The target is Hcp, the type VI secretion system tube protein, from Burkholderiales.

Target sequence: MAVSLILLEIAGVEGESTIAHFENQIVVDSFSWDVDAKLTREAVTTNMTAQLDAKAVSIKKRFDSASTTLRQMMTSDDPFTATLRVLDPASRGAPDADGMAKIDAMLEIKLEGCHIDKIDLSASDSGKTIALSEDVTISFTKQAGLTYRSYPKASKSRTSAAPAVIPANKGSEKK

Starting binder sequence: SEQIENMLKTLETLLKFFQKLLRMVEEEPGGGEEQEEEIENIRDMLRRLRRMYRRNEELRRRQ

Computed backbone of the complex, before any changes:
């Protein structure tokens, strides 16, 4: 049995993950995103100013128990938080209170202010079975909408939140 | 397998993003201890992503 190592967590949405400590999260086949970082150079001083233009994430997943709930959420104006996790099965953290070593979530990406913009369902026939897959487009806030953490090792883990938004300089030009 | 190809695509997305982010942070004026620590954190994460990418490339080769 092949186990996907990419998970998506949304409160109130139950996917089909059976991975210990990550139960019921949505199993993701792949993701890509429309996140742009722009560098602006002032013509006189050659100073660089950076800003993060975060827009959307595209999720590829199989049709599963989360699919109906995600469709219901498309009609809501209420934003939600989504957490993408990339698991590294070669890496284990310290045992939890139950003595079970947790698979290390190598990378967590938190998306805030999310809305589901589009869900595209497709069916394919490989000659063996009909596969139902869907592409989910999730928009998130352009400002402070993306943070991340990376955990190198459990006993010496280094926790950092990368800025989702590089703070705008008050003198920054907008072009 | 399809899972290996999907993982490689996702790792490429992440590598491109964090490589660009590293450049942005390295080129910010002002410097300082917080900037240097963020640069180190991004570099550590890129090293882990590259290692995972190489692992998945090796797995693909064995198919």
């Amino acid at each position: 049995m092949a186990v996907s190592l990419i998970l998506l967590e949304i409160a109130g949405v139950e996917g089909e993950s059976t991975i210990a400590h990550f139960e019921n999260q949505i199993v993701v086949d792949s993701f890509s995103w429309d996140v742009d970082a722009k560098l602006t150079r002032e013509a006189v001083t050659t100073n660089m100013t950076a800003q993060l233009d975060a827009k959307a994430v595209s999720i590829k997943k199989r049709f599963d128990s989360a699919s109906t709930t995600l469709r219901q959420m498309m009609t809501s104006d209420d934003p939600f938080t989504a957490t993408l996790r990339v698991l590294d099965p070669a890496s284990r953290g310290a045992p939890d209170a139950d003595g079970m070593a947790k698979i290390d979530a190598m990378l967590e990406i938190k998306l805030e202010g999310c809305h589901i913009d589009k869900i595209d369902l497709s069916a394919s026939d490989s000659g063996k079975t009909i596969a139902l897959s869907e592409d989910v487009t999730i928009s998130f806030t352009k400002q402070a909408g993306l943070t991340y953490r990376s955990y190198p090792k459990a006993s010496k883990s280094r926790t950092s939140a990368a800025p989702a938004v590089i703070p705008a300089n008050k003198g920054s030009e907008k072009k | 397998s399809e899972q290996i190809e999907n993982m490689l695509k996702t790792l490429e997305t992440l590598l491109k993003f964090f490589q660009k982010l590293l450049r942005m942070v390295e080129e910010e004026p002002g410097g300082g201890e917080e900037q240097e620590e963020e640069i180190e954190n991004i570099r550590d994460m890129l090293r882990r992503l590259r290692r995972m990418y190489r692992r998945n490339e090796e797995l693909r080769r064995r198919q």

All structures and effects on binding described here are computed predictions, and none has been measured.

## Variant 1: E28D

E28D ranks about level with the starting design, which stays the baseline. E28 sits in the loop between the binder's two helices and only grazes target A50, while the shorter aspartate makes no lasting contact. The salt bridge from binder K20 to target D36 also disappears, suggesting that neither interaction contributes much at this stage.

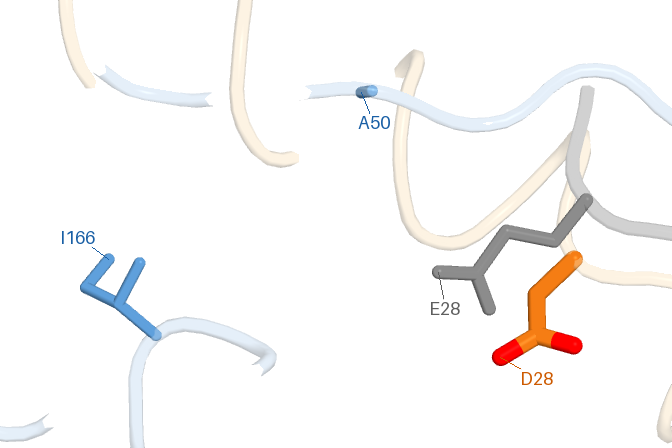
E28D near target A50 and I166, with the old side chain in gray, the new one in orange and target residues in blue. Throughout, dashed lines are the polar contacts of just the one model drawn; only those that persist from model to model count as bonds in the text.

## Variant 2: F17N

With F17N, predicted affinity decreases sharply, and the substitution is dropped. In the baseline, F17 extends from helix 1 against target W33, V35 and L52, all hydrophobic strand residues. The variant cannot be placed reliably on the target. A small polar amide is probably a poor replacement for a ring that covers this nonpolar surface.

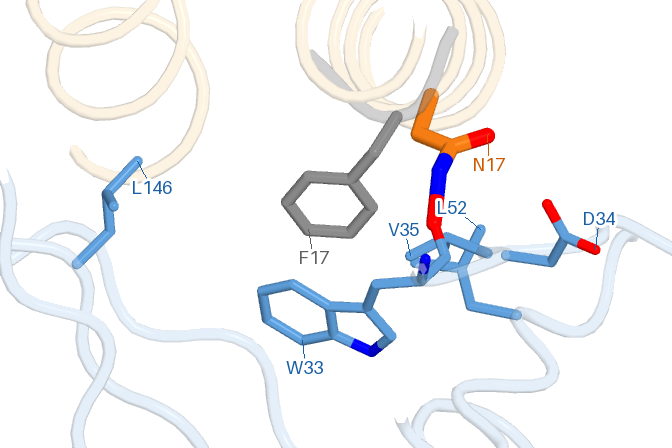
F17N with target W33, D34, V35, L52 and L146.

## Variant 3: F18A

F18A ranks lower than the baseline and is not kept. F18, also on helix 1, rests against target L107 and Y148. With alanine there, the binder's position becomes uncertain. Alanine is nonpolar and suits a helix, so the likely problem is size: a methyl group cannot fill the space left by the ring.

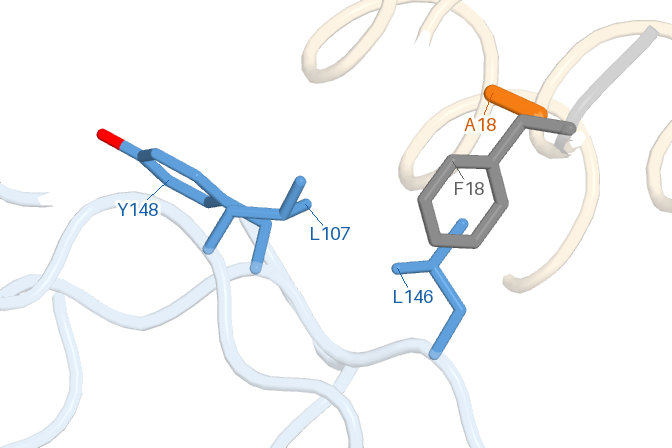
F18A with target L107, L146 and Y148.

## Variant 4: M45F

Predicted affinity increases with M45F, and this variant becomes the baseline. On helix 2, methionine contacts target Y148 and S150, whereas phenylalanine lies against M106, L107, Y148 and R149. Nearby, binder F18 now reaches target L146, and binder R48 hydrogen-bonds to the backbone of target R149, although binder N6 loses touch with target S30. The broad, rigid ring appears to fill this largely hydrophobic patch better than the flexible methionine does.

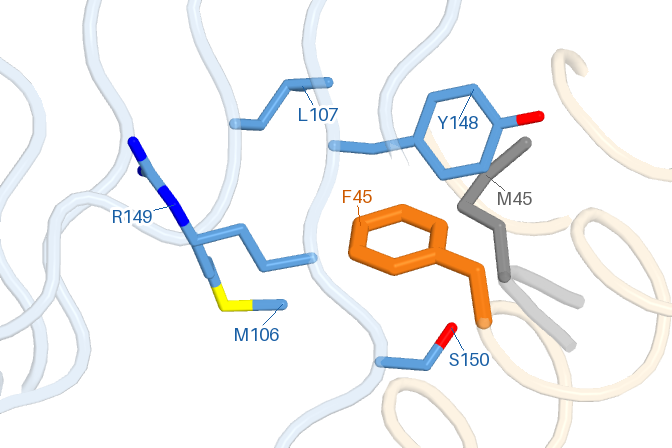
M45F with target M106, L107, Y148, R149 and S150.

## Variant 5: E36R

E36R ranks far below the baseline and is discarded. Neither side chain at this helix 2 position holds a contact with the target, yet the binder is modelled in a different pose. Direct contacts do not explain the result. Reversing the charge might disturb the binder's own structure or its overall electrostatics.

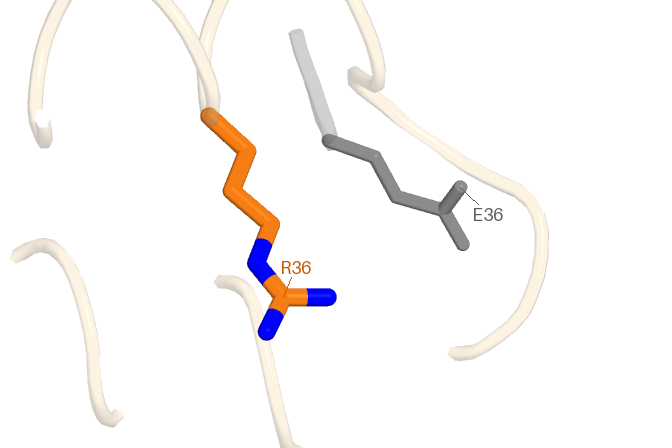
E36R, with no target residue close enough to be drawn.

## Variant 6: N56H

The N56H variant ranks higher and takes over as the baseline. N56, late in helix 2, has no persistent target contact. Histidine settles against target V3 and S4 and hydrogen-bonds to the S4 backbone. Binder R55 also gains contact with target M1, and binder L59 with M1 and V3. A ring that offers both a packing surface and a hydrogen bond seems to draw the target's N-terminus into the interface.

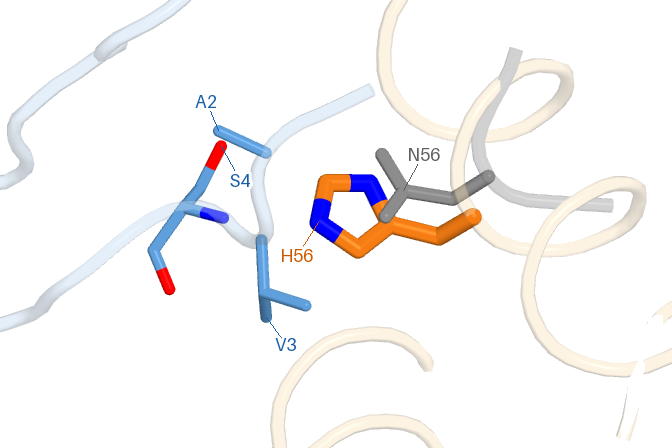
N56H with target A2, V3 and S4.

## Variant 7: N6A

N6A leaves predicted affinity essentially unchanged, so the baseline keeps asparagine. N6, early in helix 1, lies against target D29 and S30, which alanine only brushes. Binder R55 also loses its contact with target M1. The asparagine side chain appears to add little here.

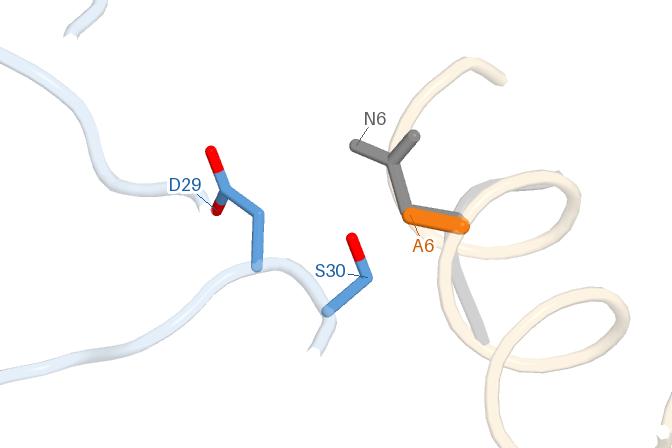
N6A with target D29 and S30.

## Variant 8: N6K

For N6K, predicted affinity decreases, and the baseline stands. Lysine keeps the contact with target D29 and forms a salt bridge to it, but no longer lies against S30. Elsewhere, binder H56 loses its packing with target V3 and S4, and binder L59 loses V3. Since alanine is tolerated, the cost probably comes from accommodating lysine, with the new ion pair failing to offset the loosened N-terminal contacts.

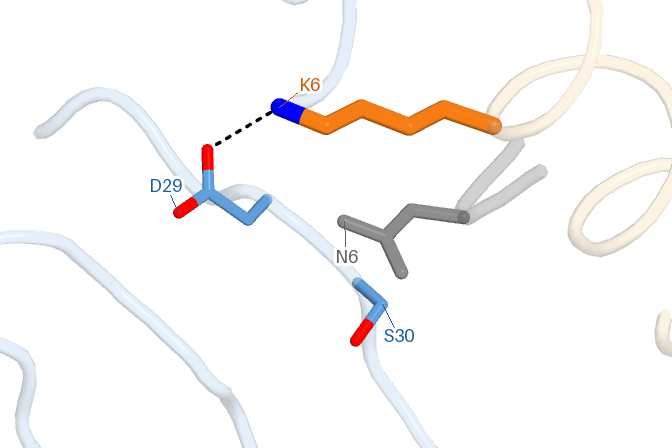
N6K with target D29 and S30.

## Variant 9: L49Q

L49Q ranks much lower and is set aside. L49 on helix 2 makes only marginal contact with target M106, yet the glutamine variant yields no dependable binding pose. That contact seems too slight to account for the drop. Leucine may instead support the hydrophobic core between the binder's helices, where a polar amide would be costly.

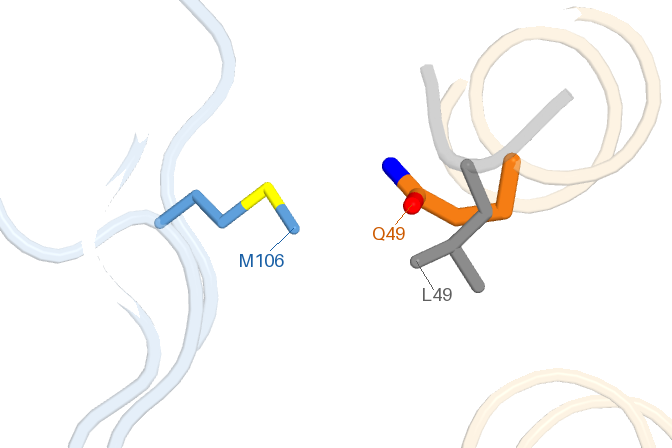
L49Q with target M106.

## Variant 10: N6I/F18W

Together, N6I/F18W bring a large decrease in predicted affinity, and neither is kept. In the baseline, binder N6 meets target D29 and S30, and binder F18 fits against target L107, L146 and Y148. The variant's placement is unresolved. Tryptophan may be too bulky for that site, or isoleucine may suit its polar neighbors poorly; the two effects cannot be separated.

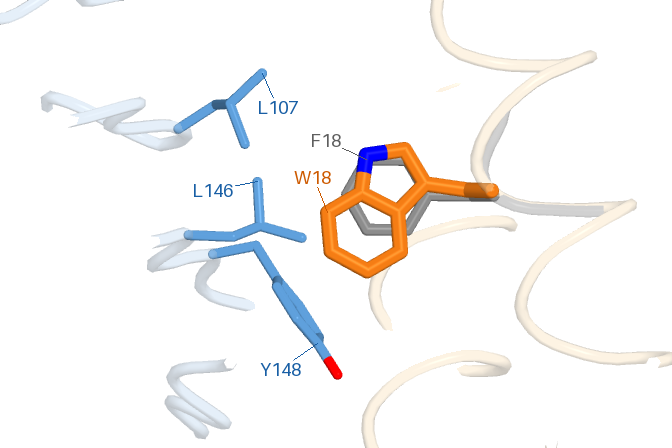
F18W with target L107, L146 and Y148, shown with the variant laid onto the baseline pose.

## Variant 11: F18I/R51H

F18I/R51H ranks well below the baseline, which is retained. Binder F18 has close contacts with target L107, L146 and Y148, whereas R51 on helix 2 merely skims target Y151. No trustworthy pose emerges for the pair. A branched isoleucine may fail to replace the flat ring, consistent with the loss seen for F18A, but R51H could also contribute.

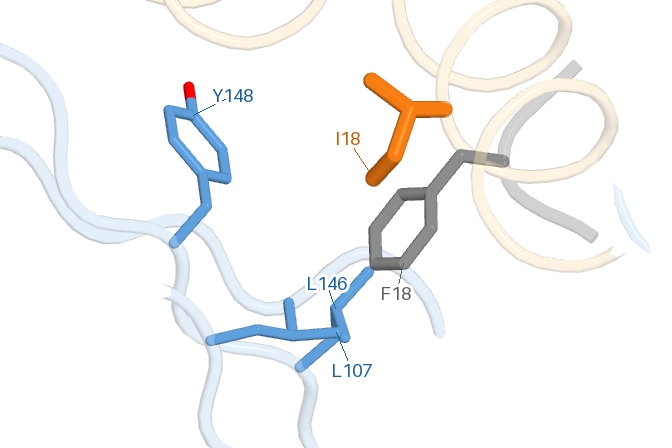
F18I with target L107, L146 and Y148.

## Variant 12: R51F

R51F makes no appreciable difference to the ranking and is not adopted. The arginine's faint contact with target Y151 disappears, and phenylalanine forms no steady contact in its place. The positive charge at this position therefore seems dispensable.

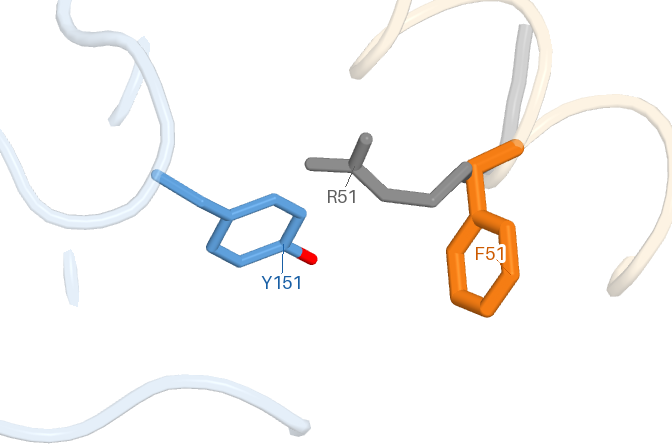
R51F with target Y151.

## Variant 13: R43Q/D44E

Predicted affinity increases for R43Q/D44E, and both substitutions join M45F and N56H in the baseline. Both lie on helix 2. Position 43 stays clear of the target, and position 44 only grazes target S150 with either side chain, so the contacts leave the gain unexplained. Glutamate generally favors helices more than aspartate does, which could help, but neither substitution is tested alone.

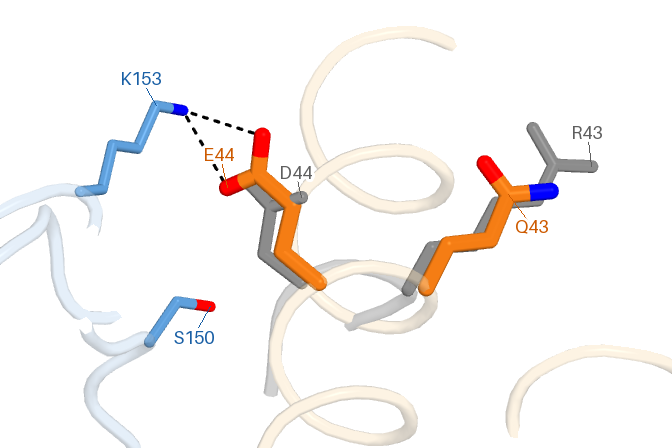
R43Q/D44E with target S150 and K153.

## Variant 14: T10V

With T10V, the design ranks far lower, and threonine stays. T10 on helix 1 nestles against target I6 and F31 and hydrogen-bonds to the F31 backbone. The valine variant has no well-defined position on the target. Valine has nearly the same shape but lacks the hydroxyl, which points to the hydrogen bond as an important anchor on this strand.

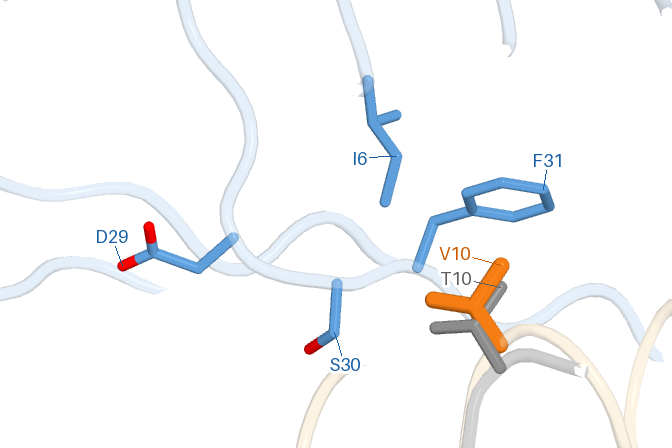
T10V with target I6, D29, S30 and F31.

## Variant 15: T10V/P29V

The combination T10V/P29V also decreases predicted affinity steeply and is dropped. Here the binder adopts a shifted pose, with V10 against target I6, S30 and F31 but without the backbone hydrogen bond. In the binder's loop, P29 contacts target M48, and valine does not. Binder L14, F45 and L59 lose target F31, L107 and M1, respectively. T10V alone is enough for a large loss, so the effect of P29V is unclear.

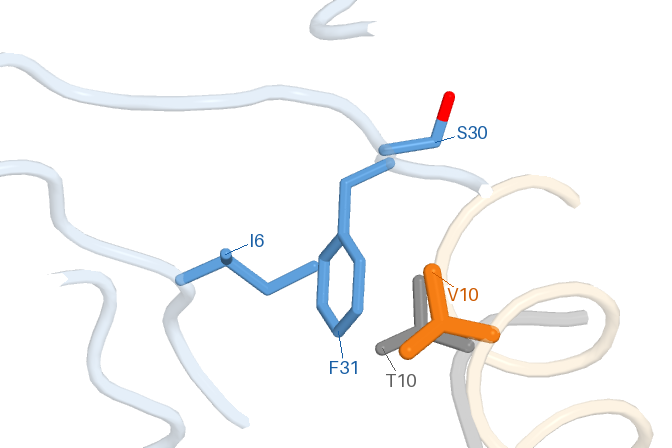
T10V with target I6, S30 and F31.

## Variant 16: E28F/R48K

E28F/R48K ranks lower, leaving the baseline as it is. By now, binder E28 rests on target A50 and hydrogen-bonds to its backbone. Phenylalanine trades this for contact with target L39, T40, R41 and M48, while binder P29 loses M48.

On helix 2, R48 forms salt bridges with target D88 and D104, lies against M106 and hydrogen-bonds to the R149 backbone. Lysine keeps D88 and M106 and gains a hydrogen bond to target S91, but loses the D104 and R149 interactions. Arginine's branched head group may be better at linking these partners, though either substitution could cause the decrease.

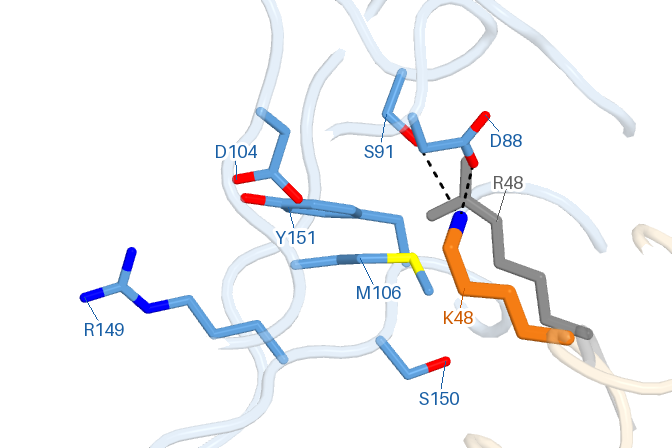
R48K with target D88, S91, D104, M106, R149, S150 and Y151.

## Variant 17: R51Y

Predicted affinity decreases greatly with R51Y, which is not carried forward. Like arginine, tyrosine has only a glancing contact with target Y151, and elsewhere binder M24 loses target A37. These small changes do not explain the drop. Because phenylalanine is tolerated here, neither an aromatic ring nor the loss of charge is a sufficient reason.

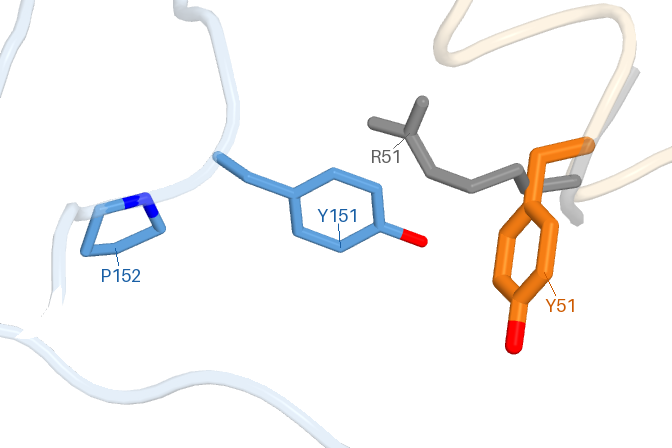
R51Y with target Y151 and P152.

## Variant 18: F45K

F45K falls far down the ranking, and the baseline keeps phenylalanine. The ring sits against target M106, L107, Y148 and R149, whereas the lysine variant cannot be docked with any certainty. Putting a charge into this mostly nonpolar patch is probably unfavorable. That fits the overall order here, with phenylalanine ahead of methionine and lysine doing poorly.

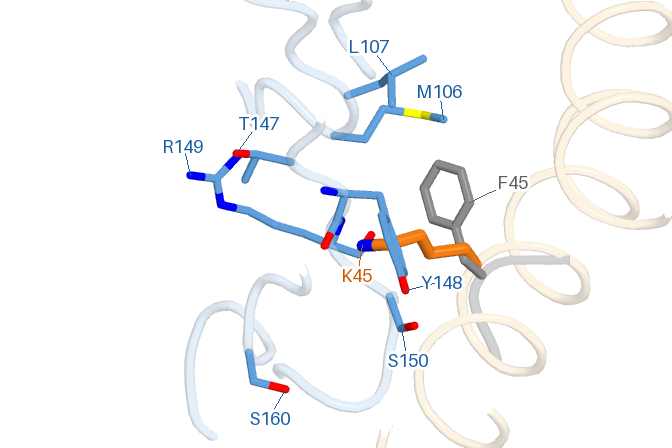
F45K with target M106, L107, Y148 and R149 among the surrounding residues, shown with the variant laid onto the baseline pose.

## Variant 19: E27W

E27W ranks about the same as the baseline and is not taken up. At the end of helix 1, glutamate just reaches target L39, while tryptophan lies against both L39 and A50. However, binder M24 loses target A37 and binder P29 loses target M48. The added packing may simply be offset by these losses.

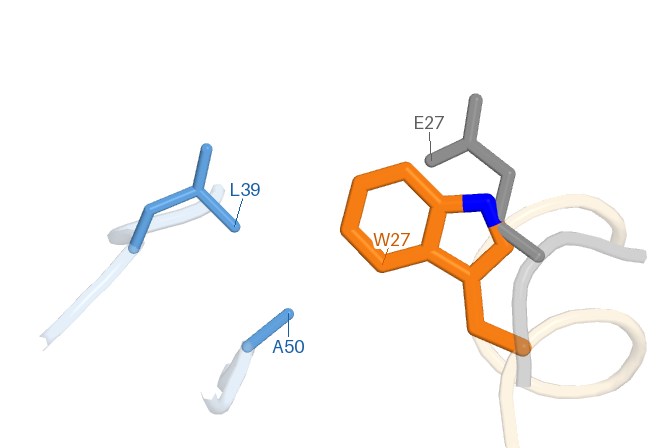
E27W with target L39 and A50.

## Final design

The best design is variant 13, which carries R43Q/D44E/M45F/N56H. It ranks far higher than the starting design, and its interface is predicted with confidence.

Final binder sequence: SEQIENMLKTLETLLKFFQKLLRMVEEEPGGGEEQEEEIENIQEFLRRLRRMYRRHEELRRRQ

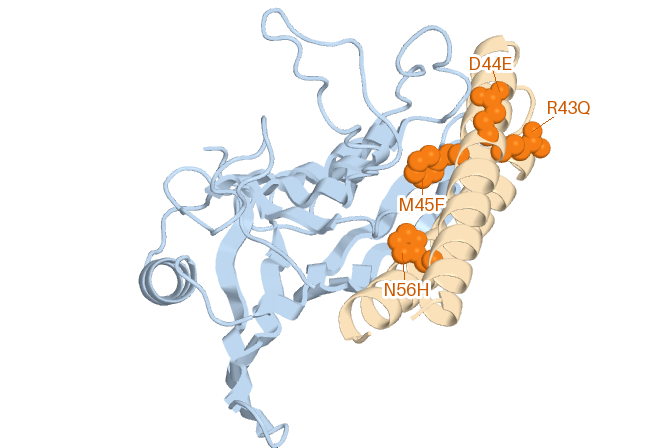
The final complex, with the target in pale blue, the binder in pale orange and the side chains that differ from the start as orange spheres.

## What the target wants from a binder

The predictions favor hydrophobic side chains over the target's strands, with phenylalanine at binder positions 17, 18 and 45. F17 covers target W33, V35, L52 and L146; F18 meets L107, L146 and Y148; and F45 lies against M106, L107, Y148 and R149. Binder M7, L14, L21, M24 and M52 extend this surface, though they are not varied. Leucine is favored over glutamine at position 49, possibly for the binder's own fold.

Around this core, the predictions favor polar groups that pair with the target's backbone: threonine at binder position 10 for target F31, and histidine at 56 for target S4. Arginine at 48 links target D88, D104 and the R149 backbone and is a sensible residue to retain, although it is never replaced alone. Q43 and E44 are favored as a pair, for reasons the contacts do not reveal.

The changes to avoid are a polar or charged residue in place of F17 or F45, a small one in place of F18, and removal of the T10 hydroxyl. N6K, E36R and R51Y are also disfavored, although positions 6 and 51 tolerate other residues. An added salt bridge or large ring at the periphery brings no predicted gain in these variants, where it comes with lost contacts elsewhere.